A tryptophan in a helix near the end of the chain marked one edge of this site, which also took in tyrosine-rich strands and glycine-containing loops. The target was a YdhG-like domain-containing protein from Actinomycetes, and the binder a helical minibinder of 93 residues. All structures and outcomes here were predicted by computer, and none was tested by experiment.

Target sequence: MEKTGQPVEEHLAGVTPKRRRADAERLVPLLTRVTGQPAEMWGTVVGFGQYHYKYASGHEGDAPAAGFAARKAATTVYVYDGVDAHQENLARLGPHTTGVGCIYLKDLDAVDLEVLEQIVAASYAKLGDGPWTDRARDGASS

Starting binder: SEEEIIDSIFKEVLEDMPDDDKEKVKEEFKLVIKFLKEKGSEGLEEFLKKLIKKLEENGPQMVINVLKFVLKKLKEGVSPKVLKKVMEKFVNQ

Here is the predicted structure of the unmutated complex.
Amino acid sequence: MEKTGQPVEEHLAGVTPKRRRADAERLVPLLTRVTGQPAEMWGTVVGFGQYHYKYASGHEGDAPAAGFAARKAATTVYVYDGVDAHQENLARLGPHTTGVGCIYLKDLDAVDLEVLEQIVAASYAKLGDGPWTDRARDGASS
Amino acid sequence: SEEEIIDSIFKEVLEDMPDDDKEKVKEEFKLVIKFLKEKGSEGLEEFLKKLIKKLEENGPQMVINVLKFVLKKLKEGVSPKVLKKVMEKFVNQ
Repeated sequence: MEKTGQPVEEHLAGVTPKRRRADAERLVPLLTRVTGQPAEMWGTVVGFGQYHYKYASGHEGDAPAAGFAARKAATTVYVYDGVDAHQENLARLGPHTTGVGCIYLKDLDAVDLEVLEQIVAASYAKLGDGPWTDRARDGASS
Repeated sequence: SEEEIIDSIFKEVLEDMPDDDKEKVKEEFKLVIKFLKEKGSEGLEEFLKKLIKKLEENGPQMVINVLKFVLKKLKEGVSPKVLKKVMEKFVNQ
């Protein structure tokens, strides 16, 4: 996955409806604080930090270590270590649904944001312990 | 019905996945589909565990999560035939 270089503020300005945009604008400072990383666009994903991956075949690349996407139907919060690792906190989060590696939120006012922070912090920390993440990506190295 | 089960599992795997992650998942699903065609369903659990272990060293996390999900469904009693159809549907989208 590659960073697109689009300013995050420009991307968010185009997000509809207004609730989706307002929720995205709240998530940027929340995830910046939780990860210690700036928000960057990875296609349509607002990503925080990065990790390098490499297949045994020699295919390699980078991916965001945490992130979200503002979608029409919901905000998708990516949980890259998988949702199964977060079941206790998910039970405390408030209204949501899940996929394999993401949480779908329709209204941030309806969820416990401290619990959401705990989930993202735990997920981000697990990626930071992996052999493919030398350090939090600050844009100085690949 | 079997089709309803396939559609339910397919929707959960798709999960608003970025296009780059979709292409990587397709690559791995092709390996599992090939295994099933060549070896049948016997040993599928062990094959999935080997793929996951190999990817967990350095692989993309979304792909690892999807393979773990397929393994979980297999252990829950979803037939290899149903799982093969889910993966074929994903590959052919």

At the start, the binder's first loop lay against the target's Arg71, Tyr78, Val100 and Tyr104. Helices 2 and 3 and the following loop met target residues Tyr53 to Tyr55, while helix 4 reached Tyr51, Tyr80 and Trp132. Each step was made on the best design so far, called the baseline, and only an improvement replaced it. Substitutions always refer to the binder.

## Step 1: E28Y/E57F

Glu28 in helix 2 grazed the target's Tyr55, and loop residue Glu57 grazed its Pro131 and Trp132. The binder carrying E28Y/E57F matched the baseline in predicted binding. Tyr28 packed against Tyr55, while Phe57 stayed at the fringe. The added packing apparently counted for little, and neither substitution was kept.

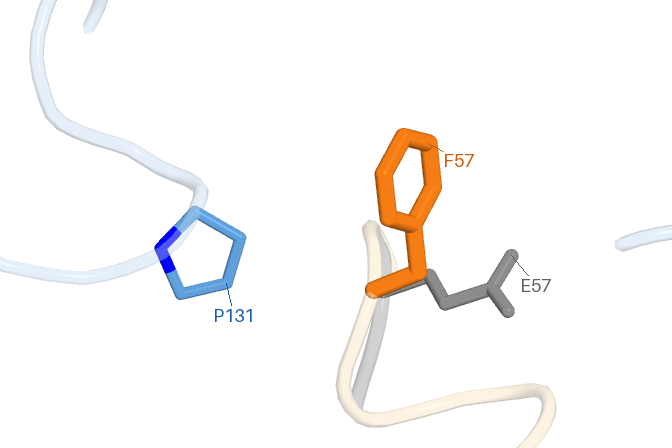
E57F near the target's Pro131, with the old side chain in gray, the new one in orange and the target in blue. Only one of the repeated predictions is pictured each time, with dashes for its possible hydrogen bonds; the text goes by what most predictions agree on, which may be fewer bonds.

## Step 2: N65F

Asn65 in helix 4 hydrogen-bonded to the backbone of the target's Tyr80. With N65F, binding was expected to fall far below the baseline, and no reliable pose emerged. Phenylalanine's side chain cannot make that bond, and its ring was probably too bulky so close to the target's backbone.

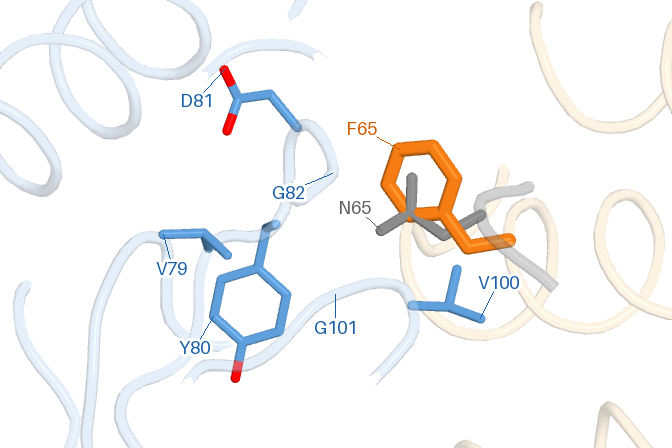
N65F with the target's Val79 to Gly82, Val100 and Gly101.

## Step 3: N58I

Loop residue Asn58 rested on the target's Lys54, and their backbones shared a hydrogen bond. Predicted affinity for N58I was compromised, and the binder's placement became uncertain. Isoleucine branches right beside the main chain, which may have disfavored the loop shape needed for that bond.

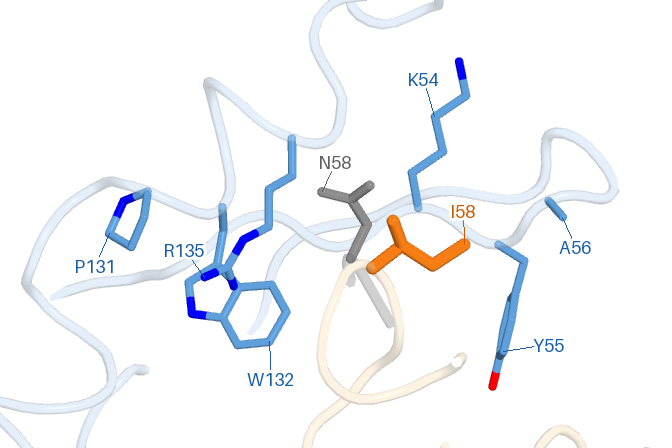
N58I with the target's Lys54, Tyr55 and Trp132.

## Step 4: V13H/N65Y

Val13 in helix 1 only brushed the target's Val100, while Asn65 held the backbone of the target's Tyr80. In the model, V13H/N65Y left the binder far worse at binding, without a dependable pose. Histidine's share was unknown, but the result echoed step 2 and suggested that position 65 had no room for a ring.

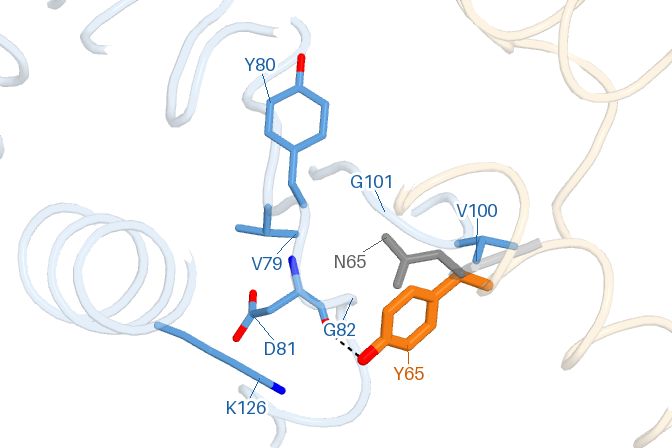
N65Y with the target's Tyr80, Asp81, Gly82 and Val100.

## Step 5: N58Y

This step returned to Asn58, the backbone partner of the target's Lys54. The binder bearing N58Y was predicted to stick about as well as the baseline, which stayed in place. Tyr58 preserved both the hydrogen bond and the packing. Size was therefore unlikely to have been isoleucine's problem, and branching near the backbone remained the better explanation.

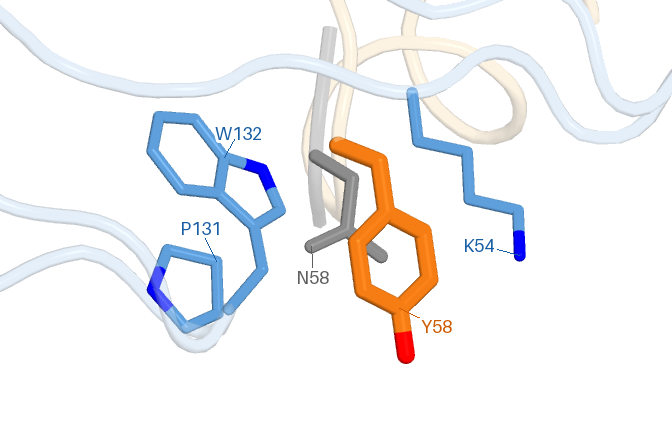
N58Y with the target's Lys54, Pro131 and Trp132.

## Step 6: E12A/D16F/E56D

Glu12 in helix 1 skimmed the target's Gly99 and Val100, and Glu56 in helix 3 its Trp132. Loop residue Asp16 formed a salt bridge with the target's Arg71 and hydrogen bonds with its Thr76, Tyr78 and Tyr104. The variant fell far short of the baseline in predicted binding, and no trustworthy pose was found. Replacing the carboxylate of Asp16 with a nonpolar ring was the likeliest cause, though it was not tested alone.

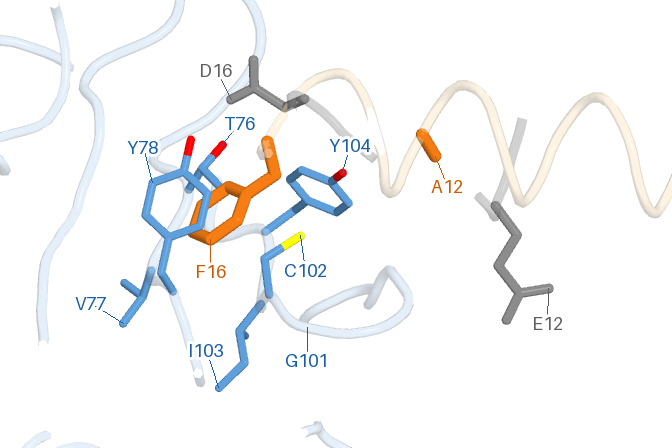
D16F and E12A laid onto the earlier design's pose, with the target's Thr76, Tyr78 and Tyr104.

## Step 7: E15D/D21K

Loop residue Glu15 hydrogen-bonded to the backbone of the target's Val100 and Gly101, while Asp21 in helix 2 hardly reached its Met1. With E15D/D21K, binding was expected to decrease, and the pose was unresolved. Aspartate may have been too short to bring its charge to those backbone groups, although the charge reversal at 21 could also have mattered.

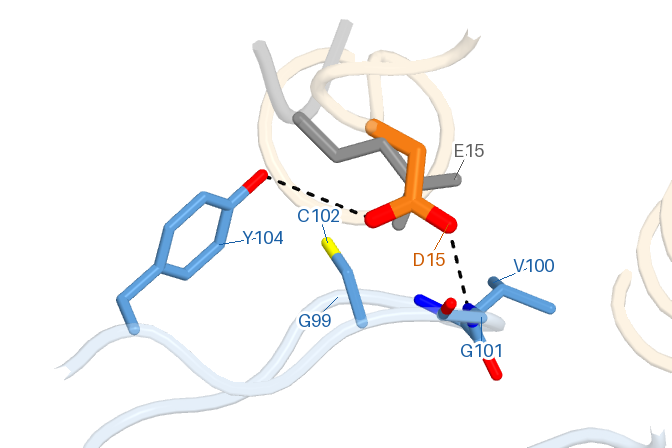
E15D with the target's Gly99 to Cys102 and Tyr104.

## Step 8: P18Q/Q61M

Loop residue Pro18 lay against the target's Met1 and Tyr78. Gln61 in helix 4 sat among the target's Tyr51, Tyr80, Leu127 and Trp132. Predicted affinity for P18Q/Q61M improved, and this became the baseline.

Gln18 packed against Met1 and Val45 and hydrogen-bonded to the backbone of the target's Trp42. Met61 kept the same neighbors and the backbone bond to Tyr51. A flexible, nonpolar side chain plausibly suited that aromatic pocket better than an amide, but either substitution could have supplied the gain.

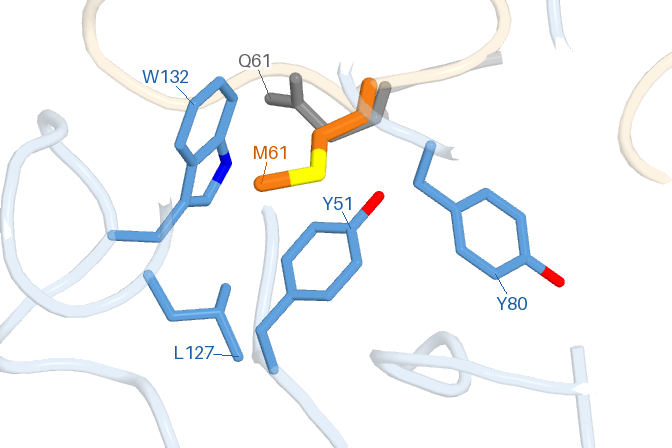
Q61M among the target's Tyr51, Tyr80, Leu127 and Trp132.

## Step 9: V13Y/E15Y

Val13 lay at the margin of the target's Val100, and Glu15 still bonded to the backbone there and at Gly101. In the model, V13Y/E15Y left the binder worse at binding. Tyr13 made only glancing contact, and Tyr15 packed against the target's Tyr104 without those bonds. The binder's Lys24 also lost its packing on the target's Tyr55. The new ring contact probably failed to repay these losses.

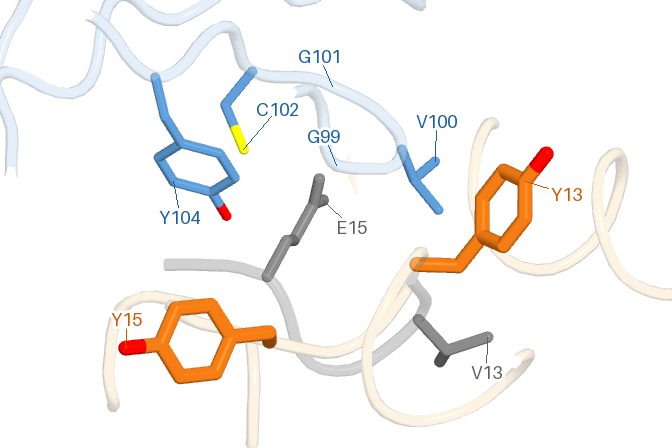
E15Y and V13Y with the target's Gly99 to Cys102 and Tyr104.

## Step 10: K24F

Lys24 in helix 2 hydrogen-bonded to the target's Tyr53 and lay against that ring and Tyr55. The binder bearing K24F was predicted to stick better, and it became the baseline.

Phe24 gave up the hydrogen bond but packed against Tyr53, Tyr55 and the target's His59. The binder's Glu28 also gained packing and a hydrogen bond with Tyr55. The credit belonged to this lone substitution, probably because a ring fitted the aromatic cluster better than a flexible, charged chain.

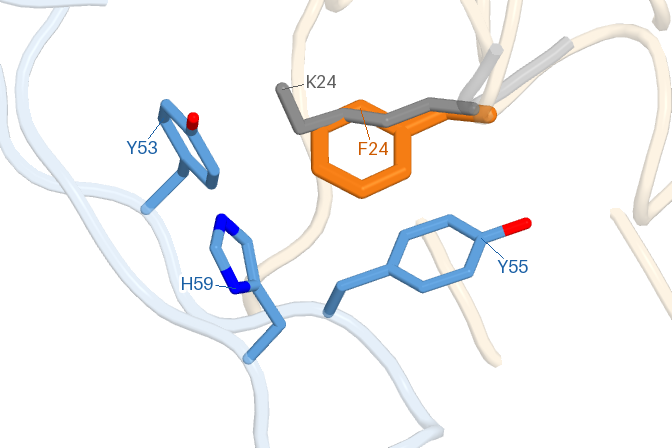
K24F with the target's Tyr53, Tyr55 and His59.

## Step 11: M62N

Met62 in helix 4 packed against the target's Tyr80 and Gly101. The binder carrying M62N greatly underperformed the baseline in predicted binding and could not be placed with confidence. Shorter and polar, asparagine probably left the tyrosine poorly covered.

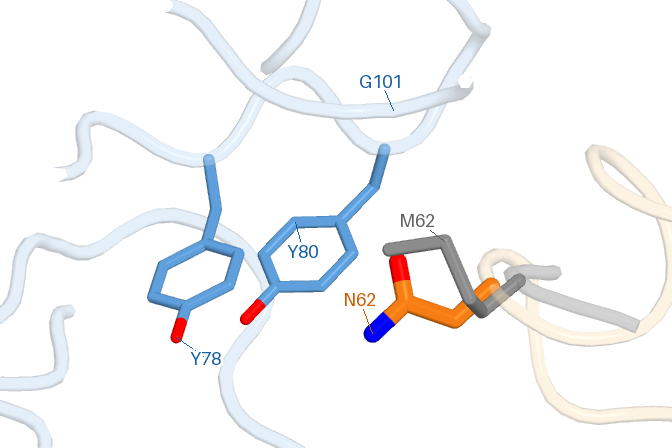
M62N with the target's Tyr78, Tyr80 and Gly101.

## Step 12: E27P/E57M

Glu27 in helix 2 and Glu57 had only faint contact with the target's Tyr55 and Pro131, respectively. With E27P/E57M, binding was expected to drop steeply, and no reliable pose remained. Such marginal contacts did not explain the loss. Proline may have disrupted helix 2, especially as position 57 had tolerated a nonpolar residue in step 1.

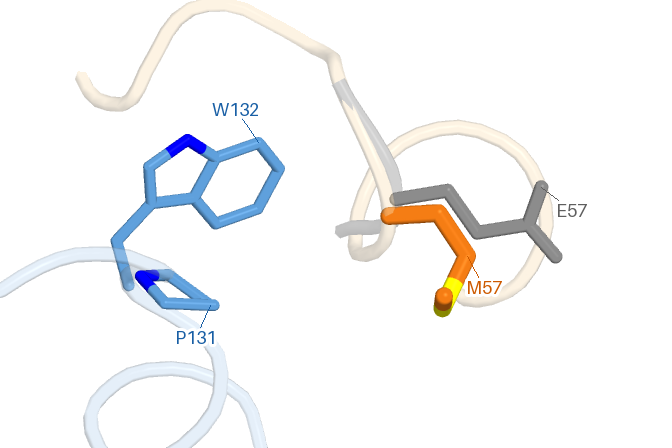
E57M with the target's Pro131 and Trp132.

## Step 13: E12Y/E15S/D21N

Glu12 skimmed the target's Thr98 to Val100, and Asp21 its Met1. In this baseline, Glu15 merely brushed the target's Cys102 and Tyr104. Predicted affinity for E12Y/E15S/D21N was greatly improved, and all three substitutions were carried forward.

Tyr12 packed along Thr98, Gly99 and Val100 and made a backbone-to-backbone hydrogen bond with Val100. Ser15 settled against Gly99, while Asn21 stayed peripheral. Glycine leaves a flat surface that a ring can cover, and the small serine may have made room. The variant also shed three negative charges, so no single cause could be assigned.

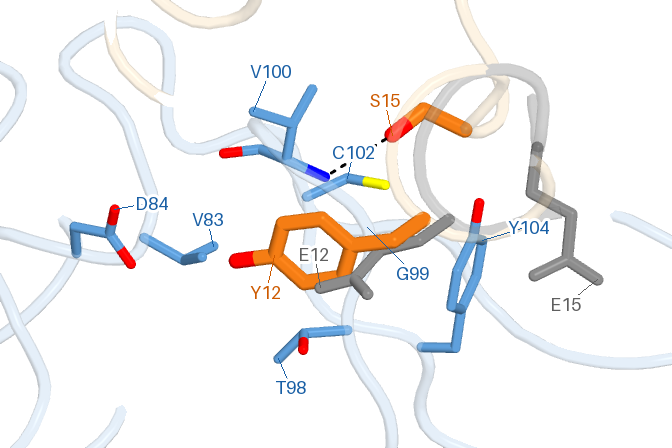
E15S and E12Y with the target's Thr98, Gly99, Val100 and Tyr104.

## Step 14: Y12L/D16E

Tyr12 covered the target's Thr98 to Val100, and Asp16 held its polar network around the target's Arg71. In the model, Y12L/D16E left the binder far worse at binding.

Leu12 only grazed the target's Tyr104. Glu16 left Arg71 and bonded instead to the backbone of Val100 and Gly101, while the binder's Met62 lost contact with Gly101. This end of the binder seemed to have slid, so keeping the negative charge was not enough. Either substitution could have caused the shift.

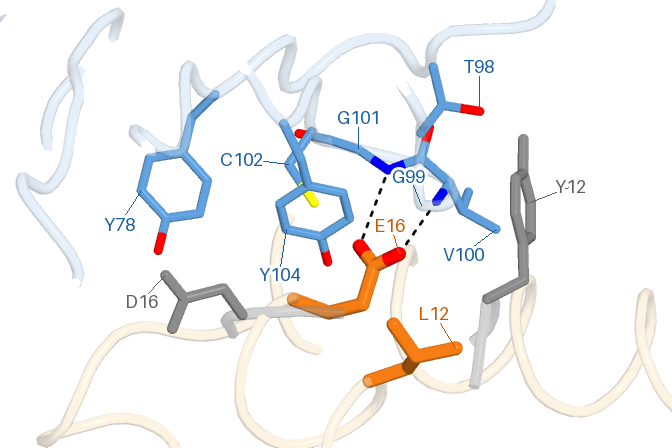
D16E and Y12L with the target's Tyr78, Val100, Gly101 and Tyr104.

## Step 15: V13I/F24Y

Val13 lightly touched the target's Val100, and Phe24 nestled among its Tyr53, Tyr55 and His59. The binder bearing V13I/F24Y was predicted to stick about as well as the baseline, which was retained. Ile13 stayed marginal, and Tyr24 reproduced the phenylalanine's contacts, including a backbone hydrogen bond to Tyr55. The ring seemed to matter, with little to gain from a hydroxyl.

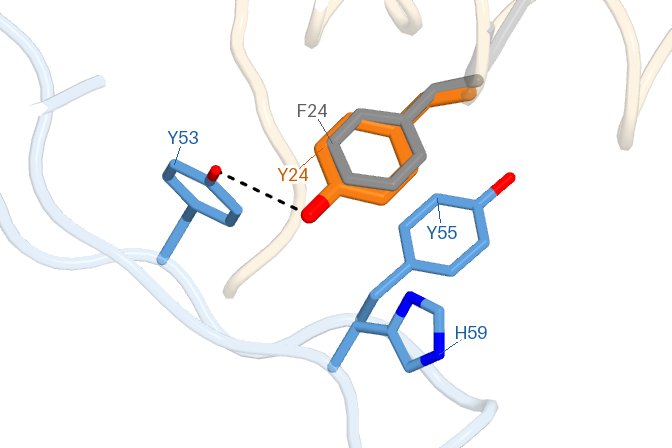
F24Y with the target's Tyr53, Tyr55 and His59.

## Step 16: V13I/E56L/E57K

Val13 and Glu56 were at the edges of the target's Val100 and Trp132, and Glu57 had no lasting contact. The variant greatly underperformed the baseline in predicted binding.

The backbones of Leu56 and Lys57 bonded to the target's Arg135, and Tyr12 and Ser15 gained hydrogen bonds too. However, Asp16, Gln18 and Met61 lost packing on the target's Arg71, Val45 and Tyr80, respectively. Since V13I had been tolerated in step 15, the other substitutions probably shifted the binder, trading central packing for peripheral bonds.

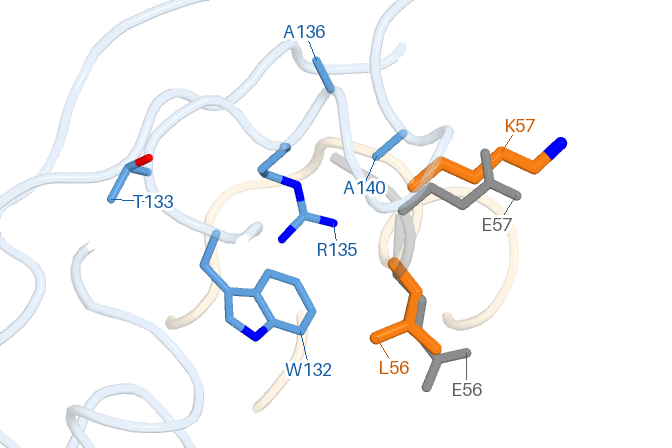
E57K and E56L with the target's Trp132, Thr133 and Arg135.

## Step 17: D20N/F69L/K72L

Asp20 in helix 2 hydrogen-bonded to the backbone of the target's Met1. In helix 4, Phe69 packed against the target's Val100, and Lys72 formed a salt bridge with its Asp84. With D20N/F69L/K72L, binding was expected to fall sharply, and the pose was indeterminate. Leucine could not keep the salt bridge, but with a ring and another charge also removed, the causes were inseparable.

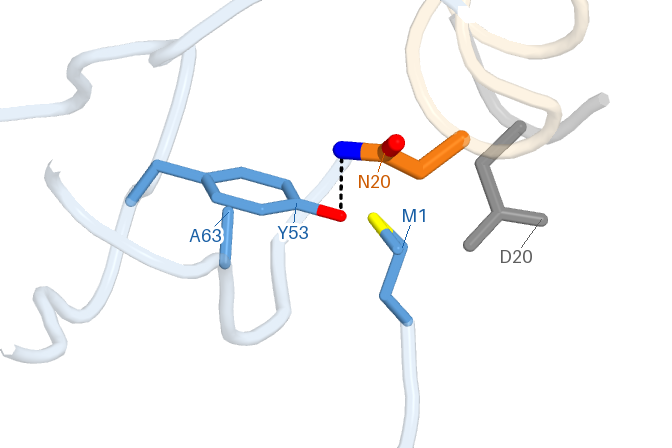
D20N with the target's Met1, Tyr53 and Ala63.

## Step 18: N21L/F69A

Asn21 scarcely met the target's Met1, while Phe69 leaned on its Val100. Predicted affinity for N21L/F69A was severely compromised. Leu21 packed against Met1, but Ala69 hardly reached Val100. Tyr12 lost the target's Thr98, and Asp16 lost its packing on Arg71 and its backbone bond to Tyr78. The ring at 69 may have braced this whole region, though it was never changed alone.

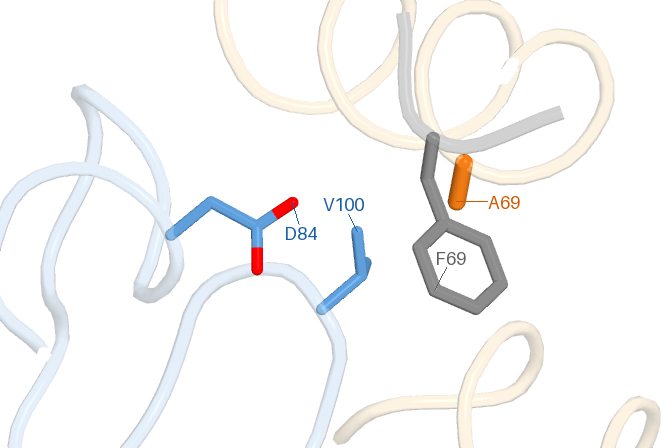
F69A with the target's Asp84 and Val100.

## Step 19: D20N/F24H/V66R

Asp20 bonded to the target's Met1, Phe24 filled the aromatic cluster, and Val66 in helix 4 brushed the target's Val100. In the model, D20N/F24H/V66R left the binder far worse at binding, with no dependable pose. Histidine is smaller and more polar than phenylalanine, and arginine may have crowded the interface. D20N also featured in step 17, which raised suspicion without isolating it.

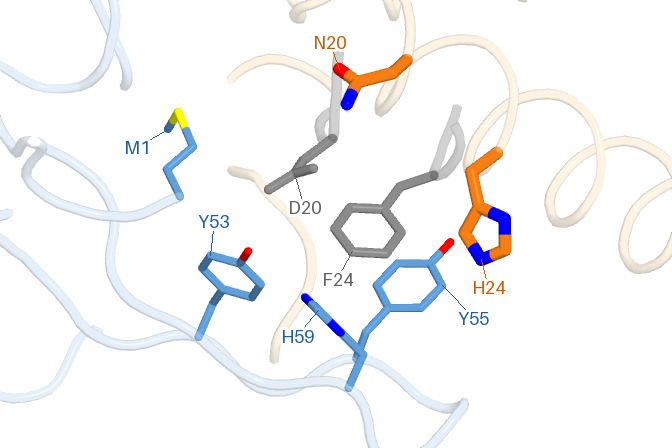
F24H and D20N laid onto the earlier design's pose, with the target's Met1, Tyr53, Tyr55 and His59.

## The resulting design

The best design came from step 13 and carried E12Y/E15S/P18Q/D21N/K24F/Q61M. It was predicted to bind far better than the start, with a confidently modelled interface.

Final binder: SEEEIIDSIFKYVLSDMQDDNKEFVKEEFKLVIKFLKEKGSEGLEEFLKKLIKKLEENGPMMVINVLKFVLKKLKEGVSPKVLKKVMEKFVNQ

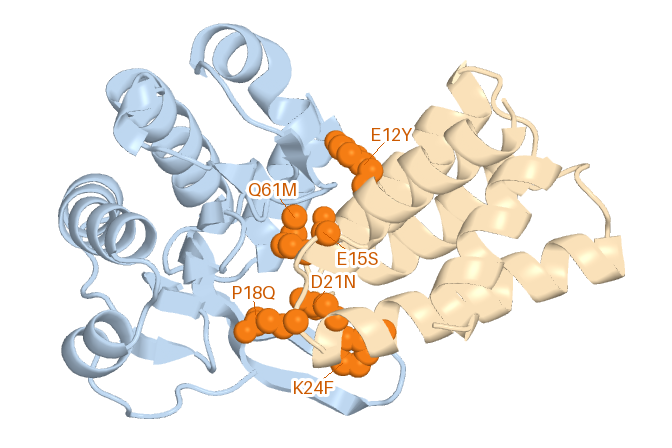
The whole final complex, with the target in pale blue, the binder in pale orange and the side chains that differ from the start as orange spheres.

The predictions favored covering the target's aromatic patches. The clearest evidence supported phenylalanine, or apparently tyrosine, at binder position 24 against the target's Tyr53, Tyr55 and His59, and methionine at 62 against its Tyr80. Methionine at 61 in the Trp132 pocket and glutamine at 18 were favored as a pair. Along the target's Thr98 to Val100, the preferred arrangement was tyrosine at 12, a small serine at 15 and phenylalanine at 69, though none was tested alone.

The predictions also favored compact polar residues where the geometry seemed tight: Asp16 facing the target's Arg71, and Asn65 facing the backbone of its Tyr80. The binder's Asp20 and Lys72 were reasonable to retain on weaker evidence. Choices to avoid were rings at 65, isoleucine at 58, a short polar residue at 62 and, less certainly, replacing Asp16, shrinking Phe69 or putting proline into helix 2. New contacts at the rim brought no predicted benefit when central packing was lost.